The starting design is an antibody Fv directed at muconolactone delta-isomerase from Actinomycetes. All structures and effects on binding described here are computed, not measured.

Target sequence: MEFLVTMTTHVPDGTPPDTVDDVRAREAAHSRELAEQGHLLRLWRPPLQPGEWRTLGLFAATDAEELERVLASMPLRIWRIDEVTPLSPHPNDPAGHSK

Starting design: VH: QVQLVQSGAEVKKPGASVKVSCKASGYTFTLFPMNWMRQAPGQGLEWMGWISQFKDATTYADKFQGRVTFTLDTSISTAYMELSRLRSDDTAVYYCAREATSDIEIPYFRIWGQGTLVTVSS VL: DVVMTQSPLSLPVTLGQPASISCRSSQSLVDSYGNNGLHWYLQKPGQSPQLLIYEASSRYSGVPDRFSGSGSGTDFTLKISRVEAEDVGVYYCMQGLDGRFTFGQGTKLEIK

This is the structural model for those sequences.
Amino acid sequence: MEFLVTMTTHVPDGTPPDTVDDVRAREAAHSRELAEQGHLLRLWRPPLQPGEWRTLGLFAATDAEELERVLASMPLRIWRIDEVTPLSPHPNDPAGHSK
Amino acid sequence: QVQLVQSGAEVKKPGASVKVSCKASGYTFTLFPMNWMRQAPGQGLEWMGWISQFKDATTYADKFQGRVTFTLDTSISTAYMELSRLRSDDTAVYYCAREATSDIEIPYFRIWGQGTLVTVSS
Amino acid sequence: DVVMTQSPLSLPVTLGQPASISCRSSQSLVDSYGNNGLHWYLQKPGQSPQLLIYEASSRYSGVPDRFSGSGSGTDFTLKISRVEAEDVGVYYCMQGLDGRFTFGQGTKLEIK
């Protein structure tokens, strides 16, 4: 199954910039691991208002419970709220689903 | 707590090489690119290039291509810049600097080393 | 190569008065996300450069709010609303388009 996940991040006031850098760097490394495992397919940055930190991700997992374990493993999860939209194949998808 | 500590000042003759070290602490060394800049006496800042283990890539500014080599020793969290075939106009303070994060398209440098003076004189 | 041009190169200012530094690039610095990849540094006498403003207008943590950045595309401005003695040094703008960095020539701010 594929899932569209809207990941909204809020760093607590007073968090040292070096701590934020470290979490962001570990997130990037972990995202590469998830991509290699076939769990993370795409990431996008949506239009944002000032002060917002939001990312859209296309994930693959067996079910919603596996997806939650994947999301919970991500370093940035400590500051993040995730909104999950399960997806089904669309008949008009240009990429197709016959494969 | 994040620090970059560079090796001490060096005096070299024309035609020699110099190797400047930059020891990192307080962060995960391999996850951030390391950049090198220099500043000749009384002059502005000049970018020399960067090296990243995370990106598995190295880039040299065109002016230094063929004379500069960047290396890393991840076991001691240290970056090195070696400049060969030194000339008197290579006299400068050399800086290492770490990028703020790996996920910025046009990065900036938050943390700088203290600088290493290299003097090239006959 | 992207050329960065600062003006003025020398800026004597009376304490408590405003200061303004211009930076112009030979190419647009707008990235694929709409951010301006123009950053400002201060090098105080005898020190390493320190970050002041990133992405044209965002103040770095701990930078006083008397510093502000503005501009977009190719024309950028750093302003100091009220100059203090600790603001003395050389100001640099920098860009990093395509992972290749260039600095402006620097603006030396001095107290009259």
């Amino acid at each position: 199954m594929e899932f569209l996940v809207t990941m909204t991040t809020h760093v607590p006031d007073g968090t040292p910039p070096d701590t934020v850098d470290d979490v962001r760097a570990r997130e990037a490394a972990h995202s590469r691991e998830l991509a290699e495992q076939g769990h993370l397919l795409r990431l996008w940055r949506p239009p944002l208002q000032p002060g917002e930190w939001r990312t859209l991700g296309l994930f693959a997992a067996t079910d919603a419970e596996e997806l939650e374990r994947v999301l919970a493993s991500m370093p940035l999860r400590i500051w993040r709220i995730d909104e999950v939209t399960p997806l089904s194949p669309h008949p008009n998808d240009p990429a197709g689903h016959s494969k | 707590q994040v620090q970059l500590v560079q090796s001490g000042a060096e005096v070299k003759k024309p035609g020699a090489s110099v190797k400047v070290s930059c020891k990192a602490s307080g962060y995960t060394f391999t996850l951030f690119p390391m950049n090198w800049m220099r500043q000749a006496p009384g002059q502005g800042l000049e970018w020399m290039g960067w090296i990243s283990q995370f990106k598995d890539a190295t880039t040299y500014a065109d002016k230094f291509q063929g004379r500069v080599t960047f290396t890393l020793d991840t076991s001691i969290s240290t970056a090195y810049m070696e400049l060969s075939r030194l000339r008197s106009d290579d006299t400068a303070v050399y800086y290492c600097a770490r990028e703020a994060t790996s996920d910025i398209e046009i990065p900036y440098f938050r943390i700088w080393g203290q600088g290493t003076l290299v003097t090239v004189s006959s | 190569d992207v050329v960065m041009t600062q003006s003025p190169l020398s800026l004597p200012v009376t304490l408590g008065q405003p200061a303004s530094i211009s930076c112009r690039s030979s190419q647009s610095l707008v990235d694929s996300y709409g951010n301006n990849g123009l950053h400002w540094y201060l090098q105080k006498p005898g020190q390493s450069p320190q970050l002041l403003i990133y992405e044209a207008s965002s103040r770095y943590s701990g930078v006083p709010d008397r510093f502000s950045g503005s501009g977009s595309g190719t024309d950028f401005t750093l302003k100091i609303s009220r100059v203090e003695a600790e603001d003395v040094g050389v100001y640099y703008c920098m860009q990093g388009l395509d992972g290749r960095f260039t600095f402006g020539q620097g603006t030396k701010l001095e107290i009259k």

Residues are numbered sequentially along each chain, and those without a VH or VL label belong to the target. The Fv lies along a helix that is acidic at one end (D18, D21) and rich in alanine and arginine further on. At the acidic end, VH R98 and VH R110 form salt bridges with D21, while VH V2 touches D18. VH L31, VH F32 and VH F54 cover the stretch around A25, A28 and A29. In CDR-H3, VH T101 rests against R24 and VH D103 pairs with its charge. VL Y33 meets R45 in a neighbouring target loop.

## Mutant 1

VH F32->T/A100->L is predicted to impair binding. In the parent, VH F32 lies against D21 and A25, and VH A100 only grazes D21. The mutant cannot be placed reliably, so lost aromatic packing and crowding by leucine are both only possible causes.

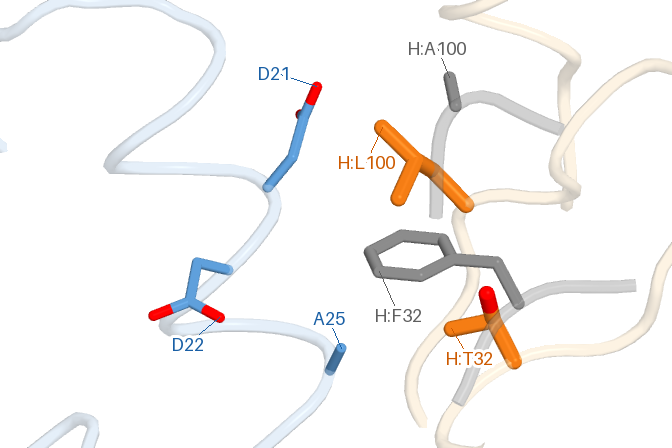
VH F32->T/A100->L is shown with D21, D22 and A25, with old side chains gray, new ones orange and target residues blue. In every panel, a dashed line is a polar contact in that particular model; a bond that most other predictions lack is treated as absent in the text.

## Mutant 2

VH T101->P/I104->R is a better predicted binder and becomes the parent. Proline keeps threonine's contact with R24, adds D21 and may stiffen CDR-H3, while VH R110 gains a salt bridge to D18. The arginine replaces a residue with no stable contact and sits near the like-charged R24. Proline therefore seems the likelier contributor, although neither substitution is tested alone.

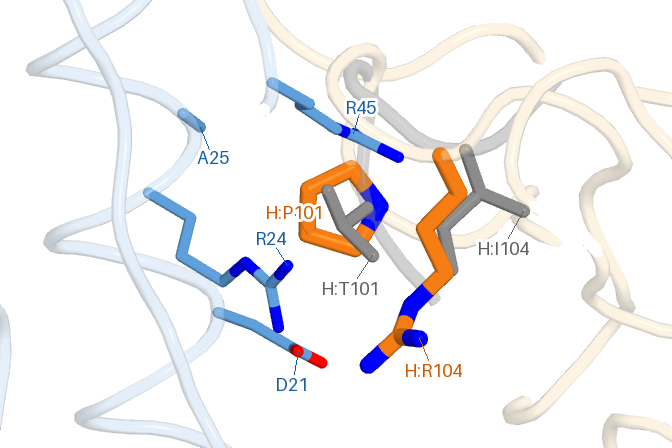
VH T101->P/I104->R is shown with D21, R24, A25 and R45.

## Mutant 3

VH M34->I/VL N35->D is predicted to be neutral and is not kept. Neither position engages the target consistently before or after substitution, which fits the lack of effect.

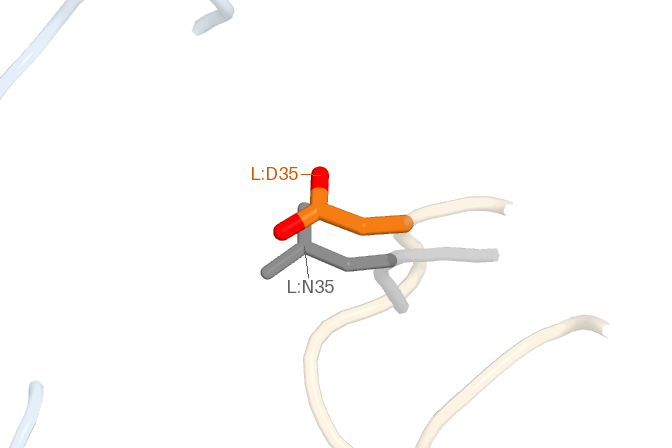
VL N35->D is shown with no target residue near enough to draw.

## Mutant 4

With VH S102->P/F109->L, predicted affinity is essentially unchanged, and the parent stays. The serine just brushes A28, whereas proline sits against A25; VH position 109 has no stable contact in either form. VH T28 gains a hydrogen bond to D22 and VL S61 reaches P17, but the salt bridge from VH R110 to D18 is lost. These changes may offset one another.

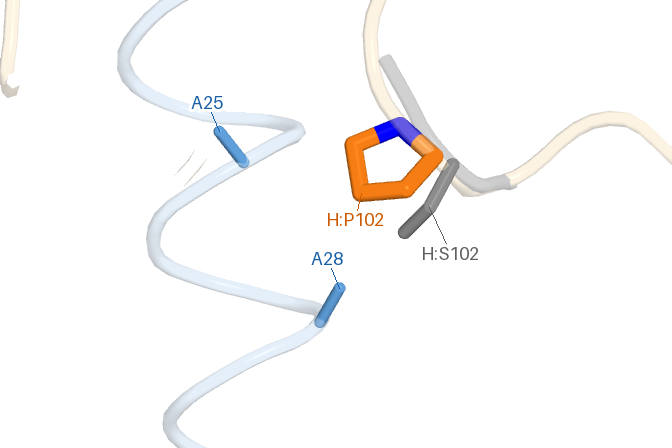
VH S102->P appears beside A25 and A28.

## Mutant 5

VH P101->K/VL Y60->F is predicted to be deleterious. Lysine trades proline's packing against D21 and R24 for a backbone hydrogen bond to R24, and the phenylalanine engages P17 more fully than tyrosine does. VH D103 shifts to W53, losing its bonds to R24 and R45, while VH S102 and VH E105 bond to R24 instead. The rearranged loop apparently does not make up for what it loses.

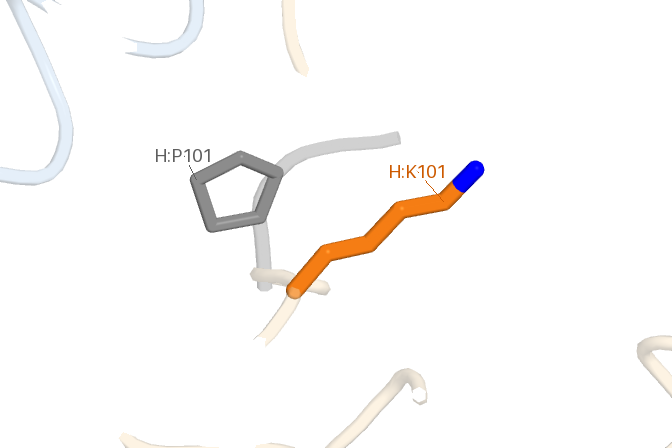
VH P101->K is shown with the old binder overlaid on the new pose and no target residue within drawing range.

## Mutant 6

Predicted affinity is lower for VH P101->Y/R104->Y. VH Y101 extends proline's footprint to A25 and A28 and forms a backbone hydrogen bond with D21. VH Y104 removes the charge near R24 but finds no stable contact. Although CDR-H1 gains contacts with D22, VH F54 loses A28 and its backbone hydrogen bond to R32, and VH D103 loses its bond to R45. A bulky ring at the centre may displace the surrounding loops.

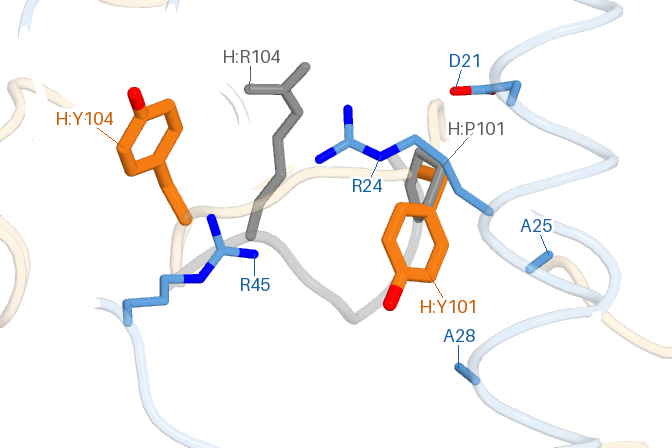
VH P101->Y/R104->Y is shown among D21, R24, A25, A28 and R45.

## Mutant 7

VH P101->Y/VL N36->F is a poorer predicted binder. VL position 36 makes no consistent contact with either side chain. The tyrosine again reaches A25, with the same gains at D22 and the same losses at VH F54 and VH D103. This recurrence with a different partner suggests that VH Y101 causes the shift.

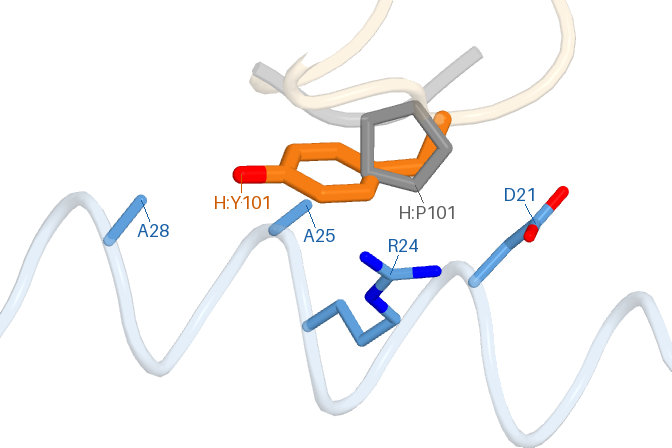
VH P101->Y is shown with D21, R24, A25 and A28.

## Mutant 8

The modelled interface deteriorates sharply with VH D103->E/R110->N. In the parent, VH D103 pairs with R24, and VH R110 with D18 and D21. Glutamate keeps its charge but lengthens the reach, while asparagine is shorter than arginine and uncharged. Either could disrupt the pairing, but the mutant has no dependable pose to show which.

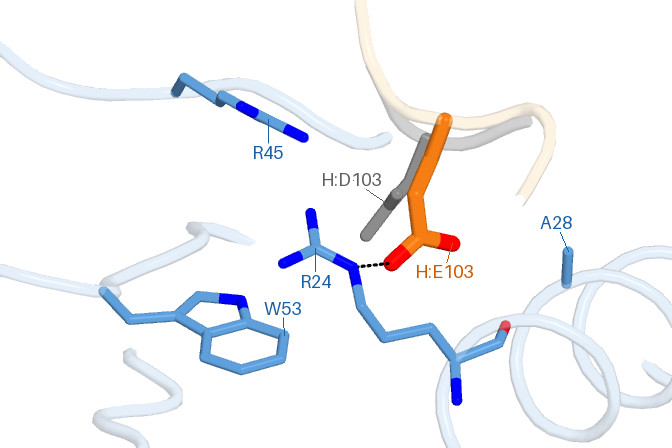
VH D103->E appears with R24, A28, R45 and W53.

## Mutant 9

VH F32->A/F54->M is predicted to impair binding severely. It removes the ring covering D21 and A25 along with the ring covering A28, A29 and R32. The mutant's placement is uncertain, but a flat, alanine-rich helix face plausibly needs such broad side chains to bury it.

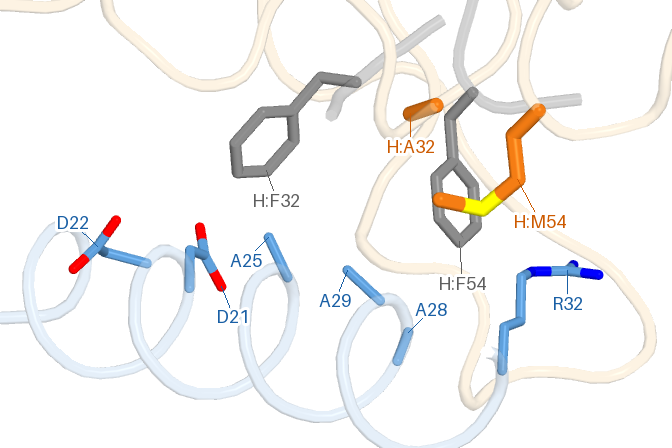
VH F32->A/F54->M is shown along D21, D22, A25, A28, A29 and R32.

## Mutant 10

VH F54->W/D103->P is a far poorer predicted binder. Tryptophan may be too large for phenylalanine's place at A28, A29 and R32, and proline cannot reproduce aspartate's salt bridge to R24. No reliable pose emerges, and the two effects cannot be separated.

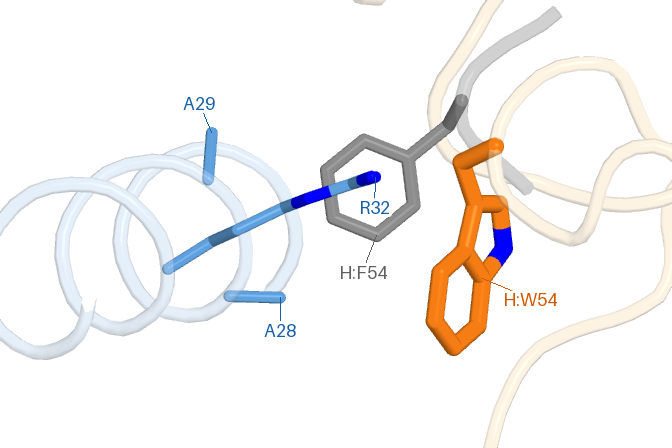
VH F54->W is shown beside A28, A29 and R32.

## Mutant 11

VH R104->I/E105->P is predicted to improve binding, and both substitutions are carried forward. The restored isoleucine now lies against R24, replacing a like-charge approach with nonpolar contact. Proline meets R45, where glutamate had no stable partner, and VH D103 adds packing against R24. Relief of repulsion and burial of the target's long arginine side chains may both contribute.

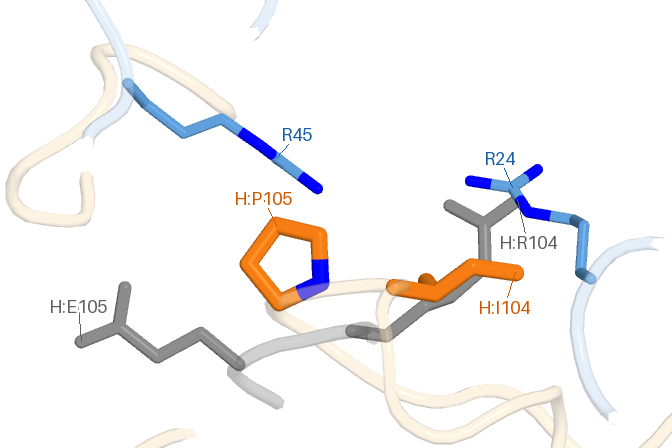
VH R104->I/E105->P is shown with R24 and R45.

## Mutant 12

Predicted affinity is higher for VH P33->A/VL N35->D, which becomes the parent. VH position 33 has no consistent contact before or after, VL position 35 loses a marginal one with R45, and VH D103 loses its backbone hydrogen bond to R45. These contacts do not explain the gain.

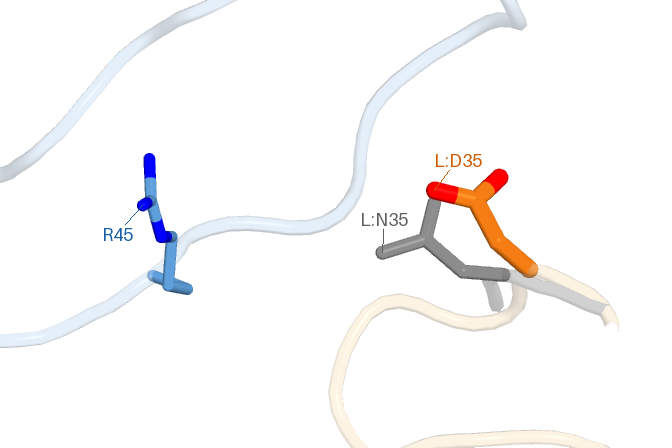
VL N35->D appears with R45.

## Mutant 13

VH P101->T/I104->T is predicted to be strongly deleterious. VH T101 keeps R24 but exchanges D21 for A25, and VH T104 scarcely reaches R24. VL Y60 and VL S61 also lose contact with P17. A more flexible loop with less nonpolar surface around R24 could account for the decline.

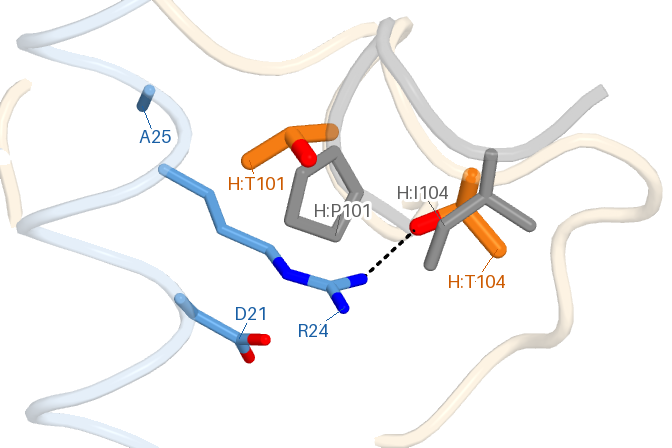
VH P101->T/I104->T is shown with D21, R24 and A25.

## Mutant 14

With VH F54->N/VL Y33->F, the modelled interface deteriorates. The VL ring stays against R45 without its hydroxyl, although VL S61 leaves P17. The asparagine gives up A28, A29 and the backbone hydrogen bond to R32, retaining only a glancing contact with that arginine. Loss of the VH ring is thus the more likely cause.

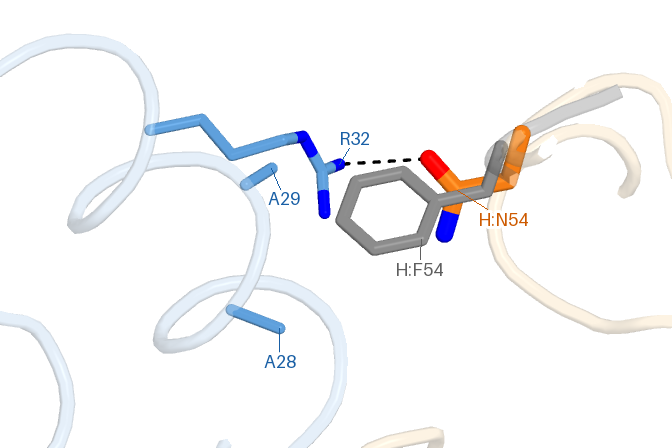
VH F54->N is shown beside A28, A29 and R32.

## Mutant 15

Predicted affinity is much lower for VH F32->Y/P101->Y. Both parent residues lie against D21, so enlarging them together may crowd that part of the helix. This fits the other mutants carrying VH Y101, but there is no trustworthy pose to confirm it.

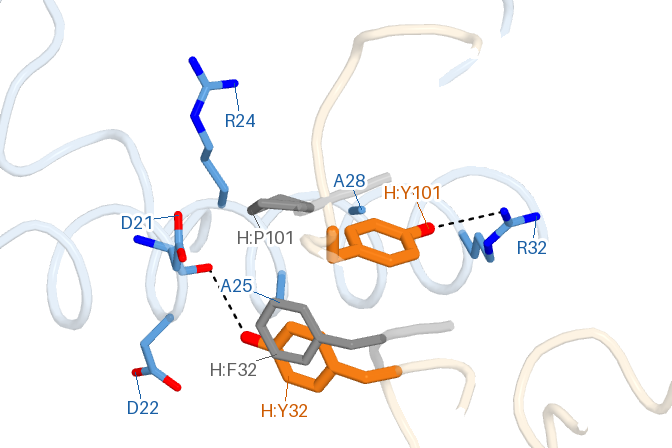
VH F32->Y/P101->Y appears with D21, D22, R24, A25, A28 and R32.

## Mutant 16

VL S32->K/N36->T is predicted to be beneficial and is kept. Neither position holds a stable target contact before or after. Elsewhere, VH L31 extends to A29 and VH P105 re-establishes contact with R45, while VL Y33 leaves R45 and VL S61 leaves P17. The effect appears indirect, perhaps through an adjustment of CDR-L1.

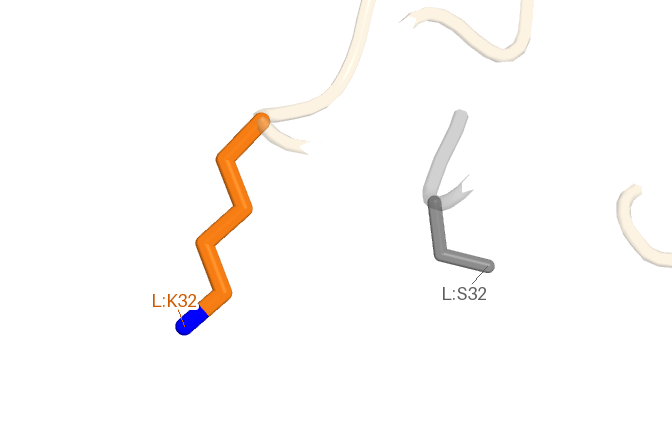
VL S32->K is shown with the old binder overlaid on the new pose and no target residue close enough to draw.

## Final design and target preferences

Mutant 16 is the best design overall and a far better predicted binder than the start. It carries VH P33->A/T101->P/E105->P and VL S32->K/N35->D/N36->T, with VH position 104 back at isoleucine. Its interface is modelled with confidence and includes a salt bridge from VL D35 to R45 that is absent when that substitution is first retained.

Final design: VH: QVQLVQSGAEVKKPGASVKVSCKASGYTFTLFAMNWMRQAPGQGLEWMGWISQFKDATTYADKFQGRVTFTLDTSISTAYMELSRLRSDDTAVYYCAREAPSDIPIPYFRIWGQGTLVTVSS VL: DVVMTQSPLSLPVTLGQPASISCRSSQSLVDKYGDTGLHWYLQKPGQSPQLLIYEASSRYSGVPDRFSGSGSGTDFTLKISRVEAEDVGVYYCMQGLDGRFTFGQGTKLEIK

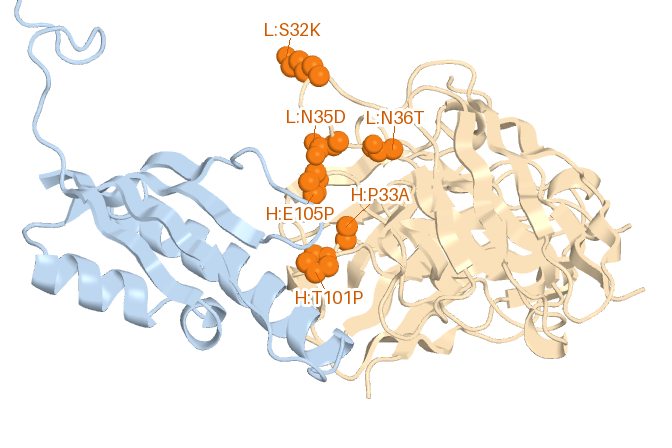
The final complex is shown with the target pale blue, the binder pale orange and side chains that differ from the start as orange spheres.

The predictions favor a binder that matches the target's charges and covers the nonpolar surface between them. Arginines at VH 98 and 110 serve the acidic D18 and D21 patch, while aspartates at VH 103 and VL 35 pair with R24 and R45, respectively. Leucine at VH 31 and phenylalanines at VH 32 and 54 cover the alanine-rich face. Around R24 and R45, compact nonpolar residues are favored: proline at VH 101 and 105 and isoleucine at VH 104.

Because substitutions come in pairs, preferences at single positions remain inferences. With that limit, the predictions argue against replacing either phenylalanine, disturbing the salt bridges of VH D103 and VH R110, or placing lysine or tyrosine at VH 101, where new local contacts come with losses elsewhere in the interface.